The target is the MPN domain of the UPF0758 protein lpl2409 from Legionella pneumophila.

Target sequence: RLSNTQQTYAFLKKRLRDYKNETFAALFLDNQHRIIAYEELFSGTINTATVYPRPIVERVLQLNAAALILAHNHPSGLSDASQQDLAITERIRDALDLVDARLLDHIVIGDNEVYSIFAENKWA

Starting minibinder sequence: MSPKERAAEFAKKNPKAEKVLSMFPPFTDPKGQENENLFIDILEELDPEVIEELADLGAEKNSKKLPDTVVGRLARAAQRFYERSQ

A model of the two together, with the target as the first chain:
Amino acid sequence: RLSNTQQTYAFLKKRLRDYKNETFAALFLDNQHRIIAYEELFSGTINTATVYPRPIVERVLQLNAAALILAHNHPSGLSDASQQDLAITERIRDALDLVDARLLDHIVIGDNEVYSIFAENKWA
Amino acid sequence: MSPKERAAEFAKKNPKAEKVLSMFPPFTDPKGQENENLFIDILEELDPEVIEELADLGAEKNSKKLPDTVVGRLARAAQRFYERSQ
């Protein structure tokens, strides 16, 4: 639903856009895609060594989340997704499958624009 | 410890642990050991009561009948991995 997507982008921009460091966050959702929680899970340079699945999976189980939206900012203001961003996304998606949780998207937050990894890369 | 050895140690923890492991066929995924170790980490953190409930739910073949609880979600995941291994 379009209005829910724009509300999600606005929420994430408000929380992440102005951070001076990269911050990696998740929206934890129930089966009706209502927000259960928003958590900022990692901060600093975001790559496959600094962002890893276990803390995310632990929170999914603790919250009984059915779905997630991942997000992080680029302090540069550019919203392009890197190859590291794509690799992190796949790794987390595969880990979430272990606990029956669905990764809905990974949103990269720039100054004025957001980049939906799933929309731009035809993820299943 | 290898994922197989860790699974064997998990199976010794209570009467239902072996049944829970039987719901999850051996992982053959080339992405391999990281996912297997993470999954065993998850199982090892479950309270004994959750392990027993998961074992009881393992008889349900229709994934849509499983509850939207943590235990139901784990049972659905187990069914999905078993189906992939066929």

All structures and binding outcomes here are computed predictions, not measurements.

Problem. The first design applies P26A + E34G + D41E + T69S to the starting binder, the initial reference. Binder Glu34 forms a salt bridge with target Arg91, and Asp41 lies against target Arg54 and pairs with its charge. Thr69 grazes target Asn64, while Pro26 has no lasting contact. How does the design rank?

Solution. It ranks lower, and the reference stands. The model cannot place it reliably. Glycine removes a charge partner for target Arg91 and may loosen binder helix 3, but the four swaps cannot be judged separately.

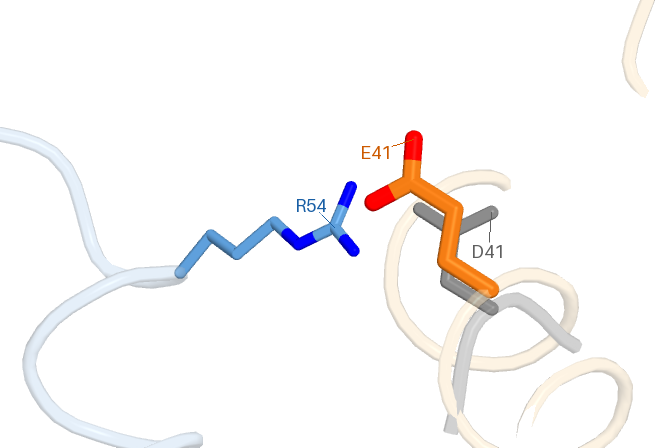
D41E beside target Arg54, with the old side chain in gray, the new one in orange and the target in blue. Each close-up shows one of several predicted models, with close polar atoms joined by dashes; some don't hold up in repeat predictions, and the text doesn't count them.

Problem. Binder Asn35, in helix 3, only brushes target Asp94 and Leu98, and loop residue Ser63 has no steady partner. What does N35L + S63P do?

Solution. The design ranks higher and becomes the reference. Leu35 settles against target Asp94, Ala95 and Leu98, while Pro63 makes no steady contact. Binder Arg73 loses its salt bridge to target Asp100. Leucine probably suits the largely nonpolar patch better than an amide does, though proline could also help by stiffening its loop.

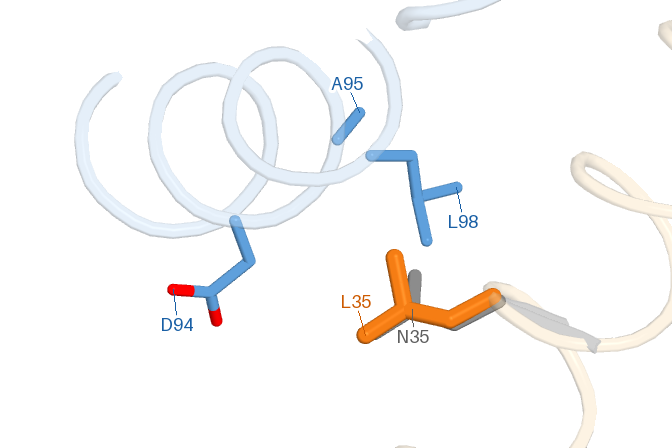
N35L with target Asp94, Ala95 and Leu98.

Problem. Binder Leu35 now covers that patch. Arg73, in helix 5, hydrogen bonds to target Asn64 and the Asp100 backbone, and rests on Ala66 and Asp100. How does L35N + R73L compare?

Solution. By the model, it is far less likely to bind, and it is dropped. No dependable complex emerges. Presumably it gives up the new packing at 35 while putting a side chain that cannot hydrogen bond into a polar site at 73.

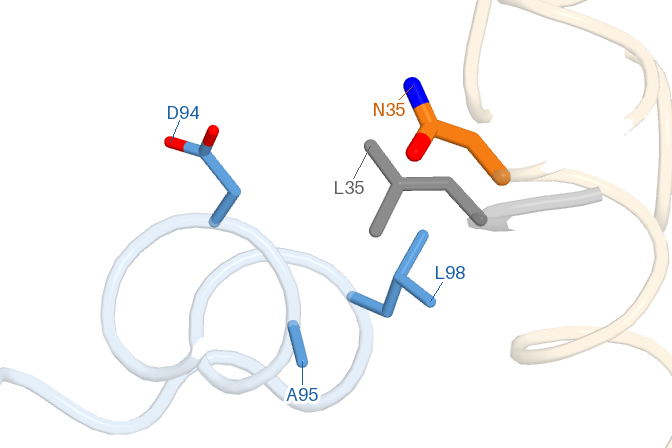
L35N overlaid on the earlier pose, near target Asp94, Ala95 and Leu98.

Problem. R73K keeps the binder's positive charge where arginine meets target Asn64, Ala66 and Asp100. What happens to the ranking?

Solution. It is essentially unchanged, so arginine stays. Lys73 lies against target Asn64 and Asp100 and hydrogen bonds to the Ala65 backbone. Binder Asp68 loses its bond to target Asn31, and Leu74 its contact with target Val99. The new contacts may roughly offset those lost.

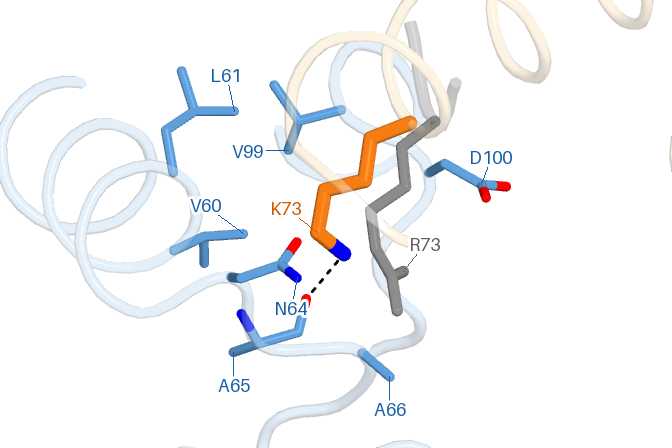
R73K among target residues including Asn64, Ala65, Ala66 and Asp100.

Problem. P26I + D68N alters two binder loops. Pro26 has no steady contact, whereas Asp68 hydrogen bonds to target Asn31 and, through its backbone, to target Asn64. Where does this design fall?

Solution. It ranks higher, and both swaps carry forward. Ile26 lightly touches target Leu98, Asn68 keeps only the backbone bond, and binder Phe39 gains packing against target Leu98. Extra nonpolar cover may help, as may removing a negative charge on the way to target Asp100, but neither swap is tested alone.

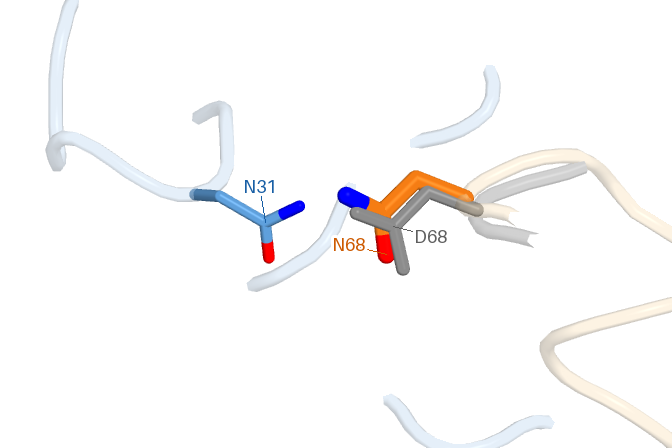
D68N next to target Asn31.

Problem. In this reference, binder Arg73 hydrogen bonds to target Asn31, Asn64 and the Asp100 backbone, touches Ala66 and forms a salt bridge with Asp100. Leu35 sits on target Asp94, Ala95 and Leu98. What follows from L35M + R73H?

Solution. The design ranks much lower and is set aside. Its placement is uncertain. Histidine, shorter and mostly neutral, probably cannot reproduce arginine's network, and flexible methionine may fit less snugly than leucine.

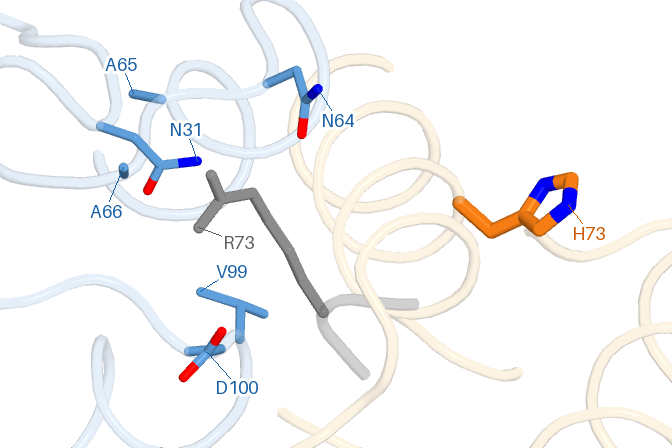
R73H superimposed on the earlier pose, with target Asn31, Asn64 and Asp100.

Problem. Binder Arg73 holds that same network. Further along helix 5, Arg80 forms salt bridges with target Asp97 and Asp100 and bonds to the Asp97 backbone. How does R73N + R80H fare?

Solution. Binding becomes far less likely in the model, and the reference is kept. There is no trustworthy structure to inspect. Removing two positive charges opposite an acidic patch is a plausible cause, with each swap's share unknown.

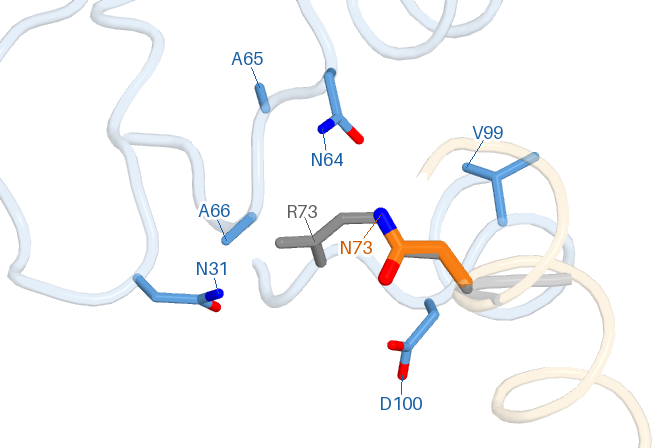
R73N laid over the earlier pose, beside target Asn31, Asn64 and Asp100.

Problem. Binder loop residue Phe24 skims target Leu98, and the backbone of binder Asn68 bonds to target Asn64. What is the effect of F24Y + N68Y?

Solution. This pair ranks far lower and is discarded. The model finds no clear binding arrangement. A bulky ring at 68 might displace the loop, or the added hydroxyl at 24 might sit poorly in nonpolar surroundings.

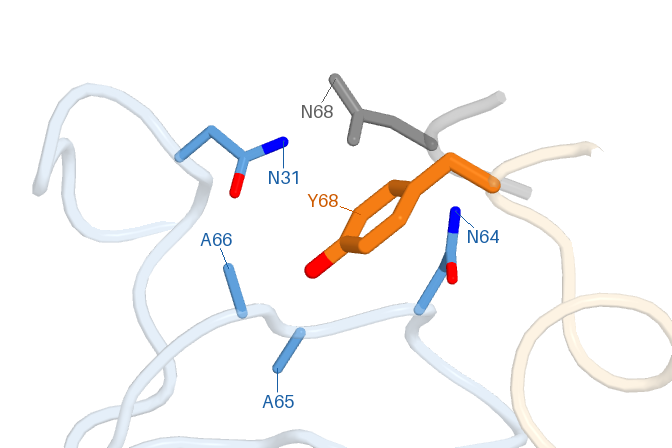
N68Y with target Asn31, Asn64, Ala65 and Ala66.

Problem. Consider F24W + L35K + R73E + R80H. Binder Phe24 borders target Leu98 and Leu35 lies against it, while Arg73 and Arg80 both pair with target Asp100 among their other contacts. How does it rank?

Solution. Much lower, so none of the swaps is kept. Without a reliable complex, only chemistry offers reasons: lysine brings charge to a largely nonpolar patch, and glutamate faces the like charge of target Asp100. The other two swaps may add to the cost.

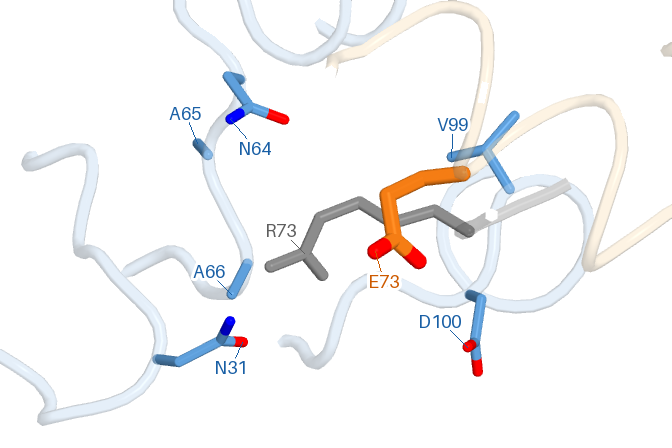
R73E near target Asn31, Asn64 and Asp100.

Problem. Binder Arg76, in helix 5, leans on target Asp100 and forms a salt bridge with it. What does R76E do alone?

Solution. It makes the design far less likely to bind, by the model, and Arg76 remains. No convincing pose is found. Reversing the charge probably turns attraction to target Asp100 into repulsion.

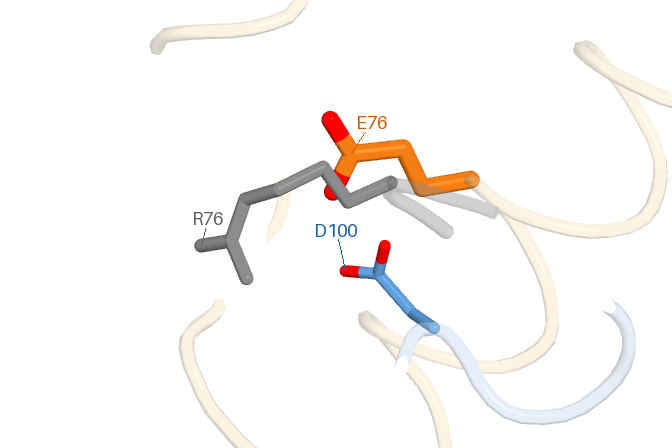
R76E opposite target Asp100.

Problem. Binder Asn68 makes its backbone bond to target Asn64, and Phe81, in helix 5, covers target Asp97 and Leu98. How does N68P + F81N compare?

Solution. The design ranks far below the reference and goes no further. Its contacts cannot be read with confidence. Proline restricts the loop and lacks a backbone amide hydrogen, while asparagine offers little of phenylalanine's nonpolar surface, so either could be responsible.

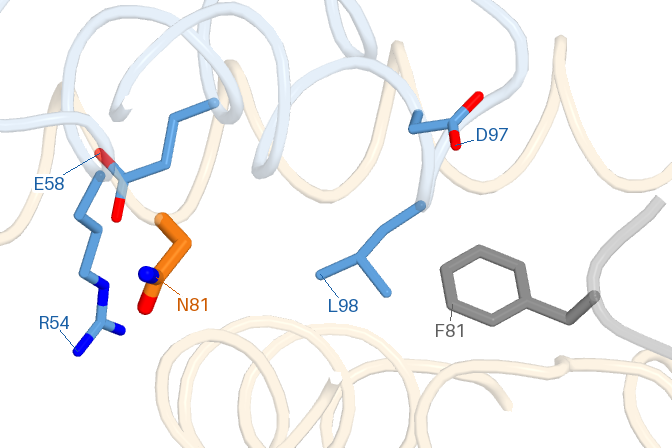
F81N placed on the earlier pose, with target Arg54, Glu58, Asp97 and Leu98.

Problem. R73K returns, now in a reference where binder Arg73 bonds to target Asn31 and pairs with Asp100, besides contacting Asn64 and Ala66. What is the result here?

Solution. This time it ranks lower, and arginine is retained. Lys73 again touches target Asn64 and Asp100 and bonds to the Ala65 backbone. The same swap likely costs more because this arginine has more to lose, namely the Asn31 bond and the salt bridge.

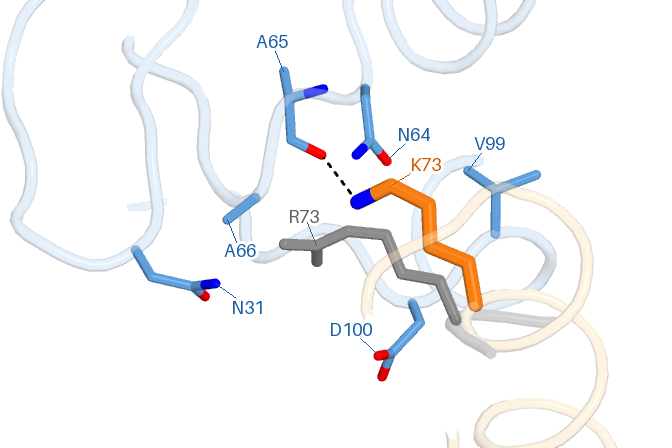
R73K with target Asn31, Asn64, Ala65 and Asp100.

Problem. Binder Glu45, in helix 3, now makes only glancing contact with target Arg54. In the starting design it pairs with that arginine but also lies near target Glu58. What does E45M change?

Solution. The model finds it more likely to bind, making it the new reference. Met45 lies along target Arg54 and Glu58. Binder Ile42 gains contact with target Val99 and Val70 with target Asn64, although Phe39 eases off target Leu98. Methionine probably uses the hydrocarbon stems of both charged side chains while avoiding repulsion from Glu58.

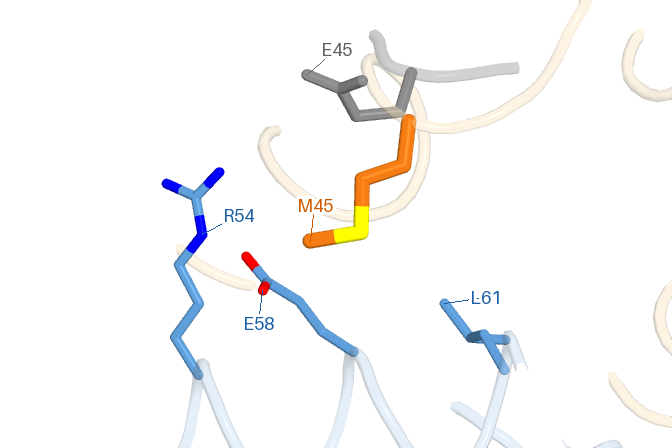
E45M alongside target Arg54, Glu58 and Leu61.

Problem. Take F27E + F39L + P48D + R73N. Binder Phe27, in a loop, and Pro48, in helix 4, have no steady target contact, and Phe39, in helix 3, just reaches target Leu98. Arg73 bonds to target Asn64 and the Ala65 and Asp100 backbones, and rests on Ala66 and Asp100. How does the design fare?

Solution. It ranks higher, and all four swaps enter the reference. Binder Leu39 and Ala77 now press against target Leu98, and Asn73 keeps a bond to target Asn64 and contact with Asp100. Closer packing around Leu98 may explain the gain, though no swap is isolated. Since asparagine is tolerated here, the earlier result for R73N + R80H may reflect the loss of Arg80 or the different background.

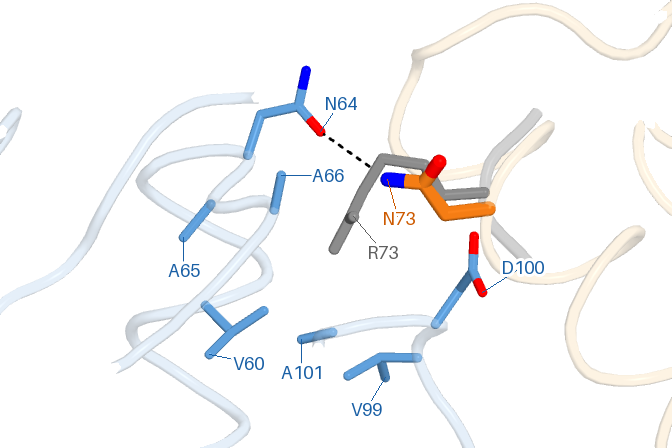
R73N amid target Asn64, Ala65, Ala66 and Asp100.

Problem. Binder Asp41, in helix 3, sits against target Arg54 and forms a salt bridge with it. Where does D41W rank?

Solution. Far lower, so aspartate stays. Trp41 touches target Arg54, Val57 and Glu58, but the salt bridge is gone and binder Met45 loses contact with Glu58. The broader surface apparently cannot repay the lost charge pair and the disturbed neighbour.

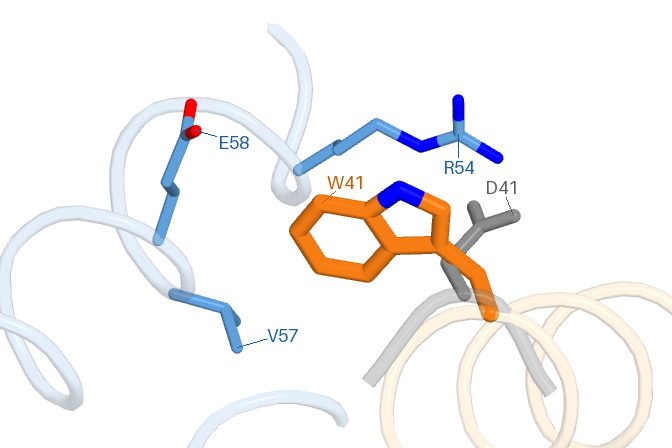
D41W with target Arg54, Val57 and Glu58.

Problem. Binder Asn68 bonds through its backbone to target Asn64, which its loop neighbour Thr69 touches faintly. What comes of N68Q + T69H?

Solution. The design is much less likely to bind, by the model, and is not adopted. No pose is well supported. A backbone bond needs no particular side chain, so the known contacts do not explain the drop. The larger residues may reshape the loop.

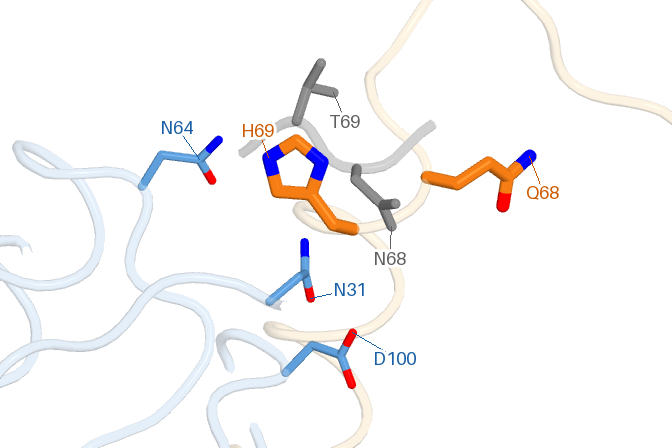
N68Q + T69H mapped onto the earlier pose, near target Asn31, Asn64 and Asp100.

Problem. Binder Phe24 still has only marginal contact with target Leu98. How does F24L compare with the reference?

Solution. It ranks far lower, leaving phenylalanine in place. The model settles on no arrangement, and so slight a contact hardly accounts for the loss. The ring may support the binder's own fold, which would also fit the results for designs carrying tyrosine or tryptophan here.

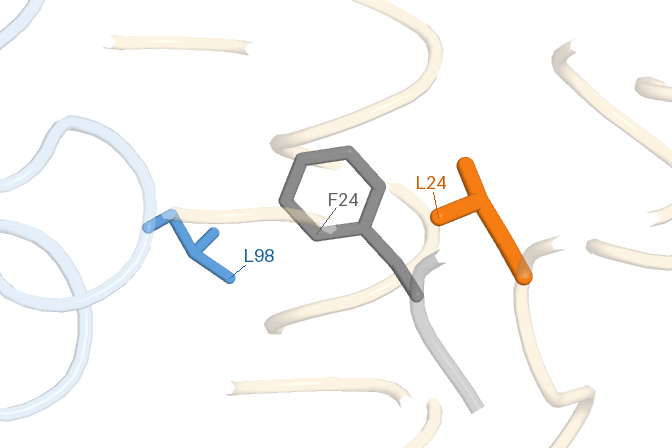
F24L beside target Leu98.

Problem. Binder Asn73 bonds to target Asn64 and lies against Asp100, while Ala78, also in helix 5, has no steady target contact. What does N73K + A78G do?

Solution. The ranking falls, and the reference holds. Lys73 bonds to target Asn64 and the Asn64 and Ala65 backbones and still touches Asp100, but binder Ala77 loses contact with Asp100. Glycine may weaken the helix, although lysine, which brings no gain in either earlier design, could share the cost.

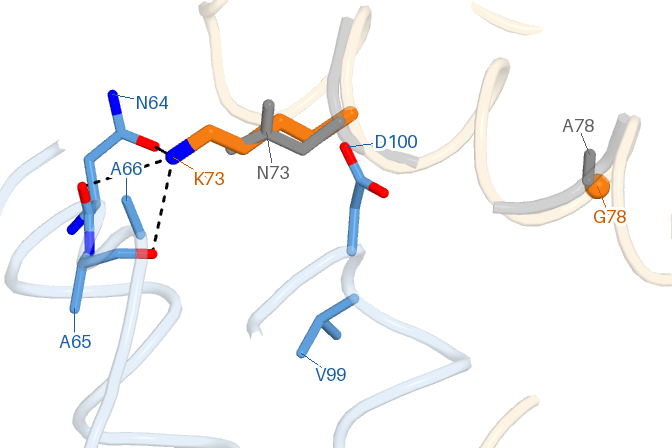
N73K + A78G with target Asn64, Ala65 and Asp100.

Problem. The ring of binder Phe81 spans target Asp97 and Leu98. How does F81M rank?

Solution. It ranks lower, and Phe81 is kept. Met81 reaches target Leu98 but no longer Asp97, suggesting that a broad ring covers this spot better than a narrow, flexible chain.

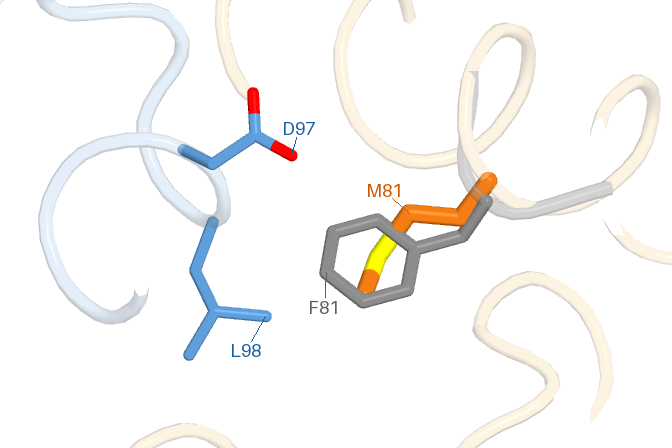
F81M against target Asp97 and Leu98.

The best design overall carries P26I + F27E + N35L + F39L + E45M + P48D + S63P + D68N + R73N. It ranks far higher than the start, and its interface is predicted with confidence.

Final sequence: MSPKERAAEFAKKNPKAEKVLSMFPIETDPKGQELENLLIDILEMLDDEVIEELADLGAEKNPKKLPNTVVGNLARAAQRFYERSQ

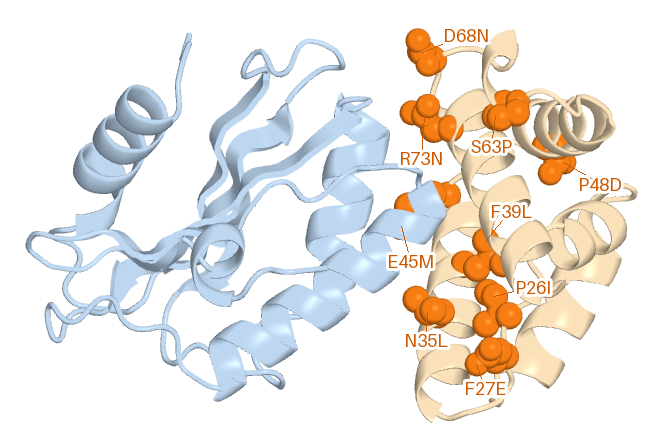
The whole final complex, with the target in pale blue, the binder in pale orange and side chains that differ from the start as orange spheres.

The predictions favor a nonpolar centre around target Leu98, covered by binder Leu35, Leu38, Leu39, Ile42, Ala77 and Phe81. Binder Ile42, Val70 and Leu74 extend it across target Val57, Leu61 and Val99. Methionine is preferred to glutamate at binder position 45, beside target Glu58, and phenylalanine to methionine at 81.

Around that centre, they favor complementary charges. Binder Arg76, Arg80 and Arg84 face the acidic patch of target Asp97 and Asp100, while binder Asp41, Glu34 and Lys31 pair with target Arg54, Arg91 and Asp94, respectively. Target Asn64 is held by the backbone of binder Asn68 and by a hydrogen-bonding side chain at 73, arginine or asparagine depending on the background.

Single swaps argue most clearly against an acid at binder position 76, tryptophan at 41 and leucine in place of Phe24. With less certainty, because the swaps come in groups, the predictions also disfavor polar residues at 35, histidine at 80, glycine within the contact helices, and larger residues or proline at 68.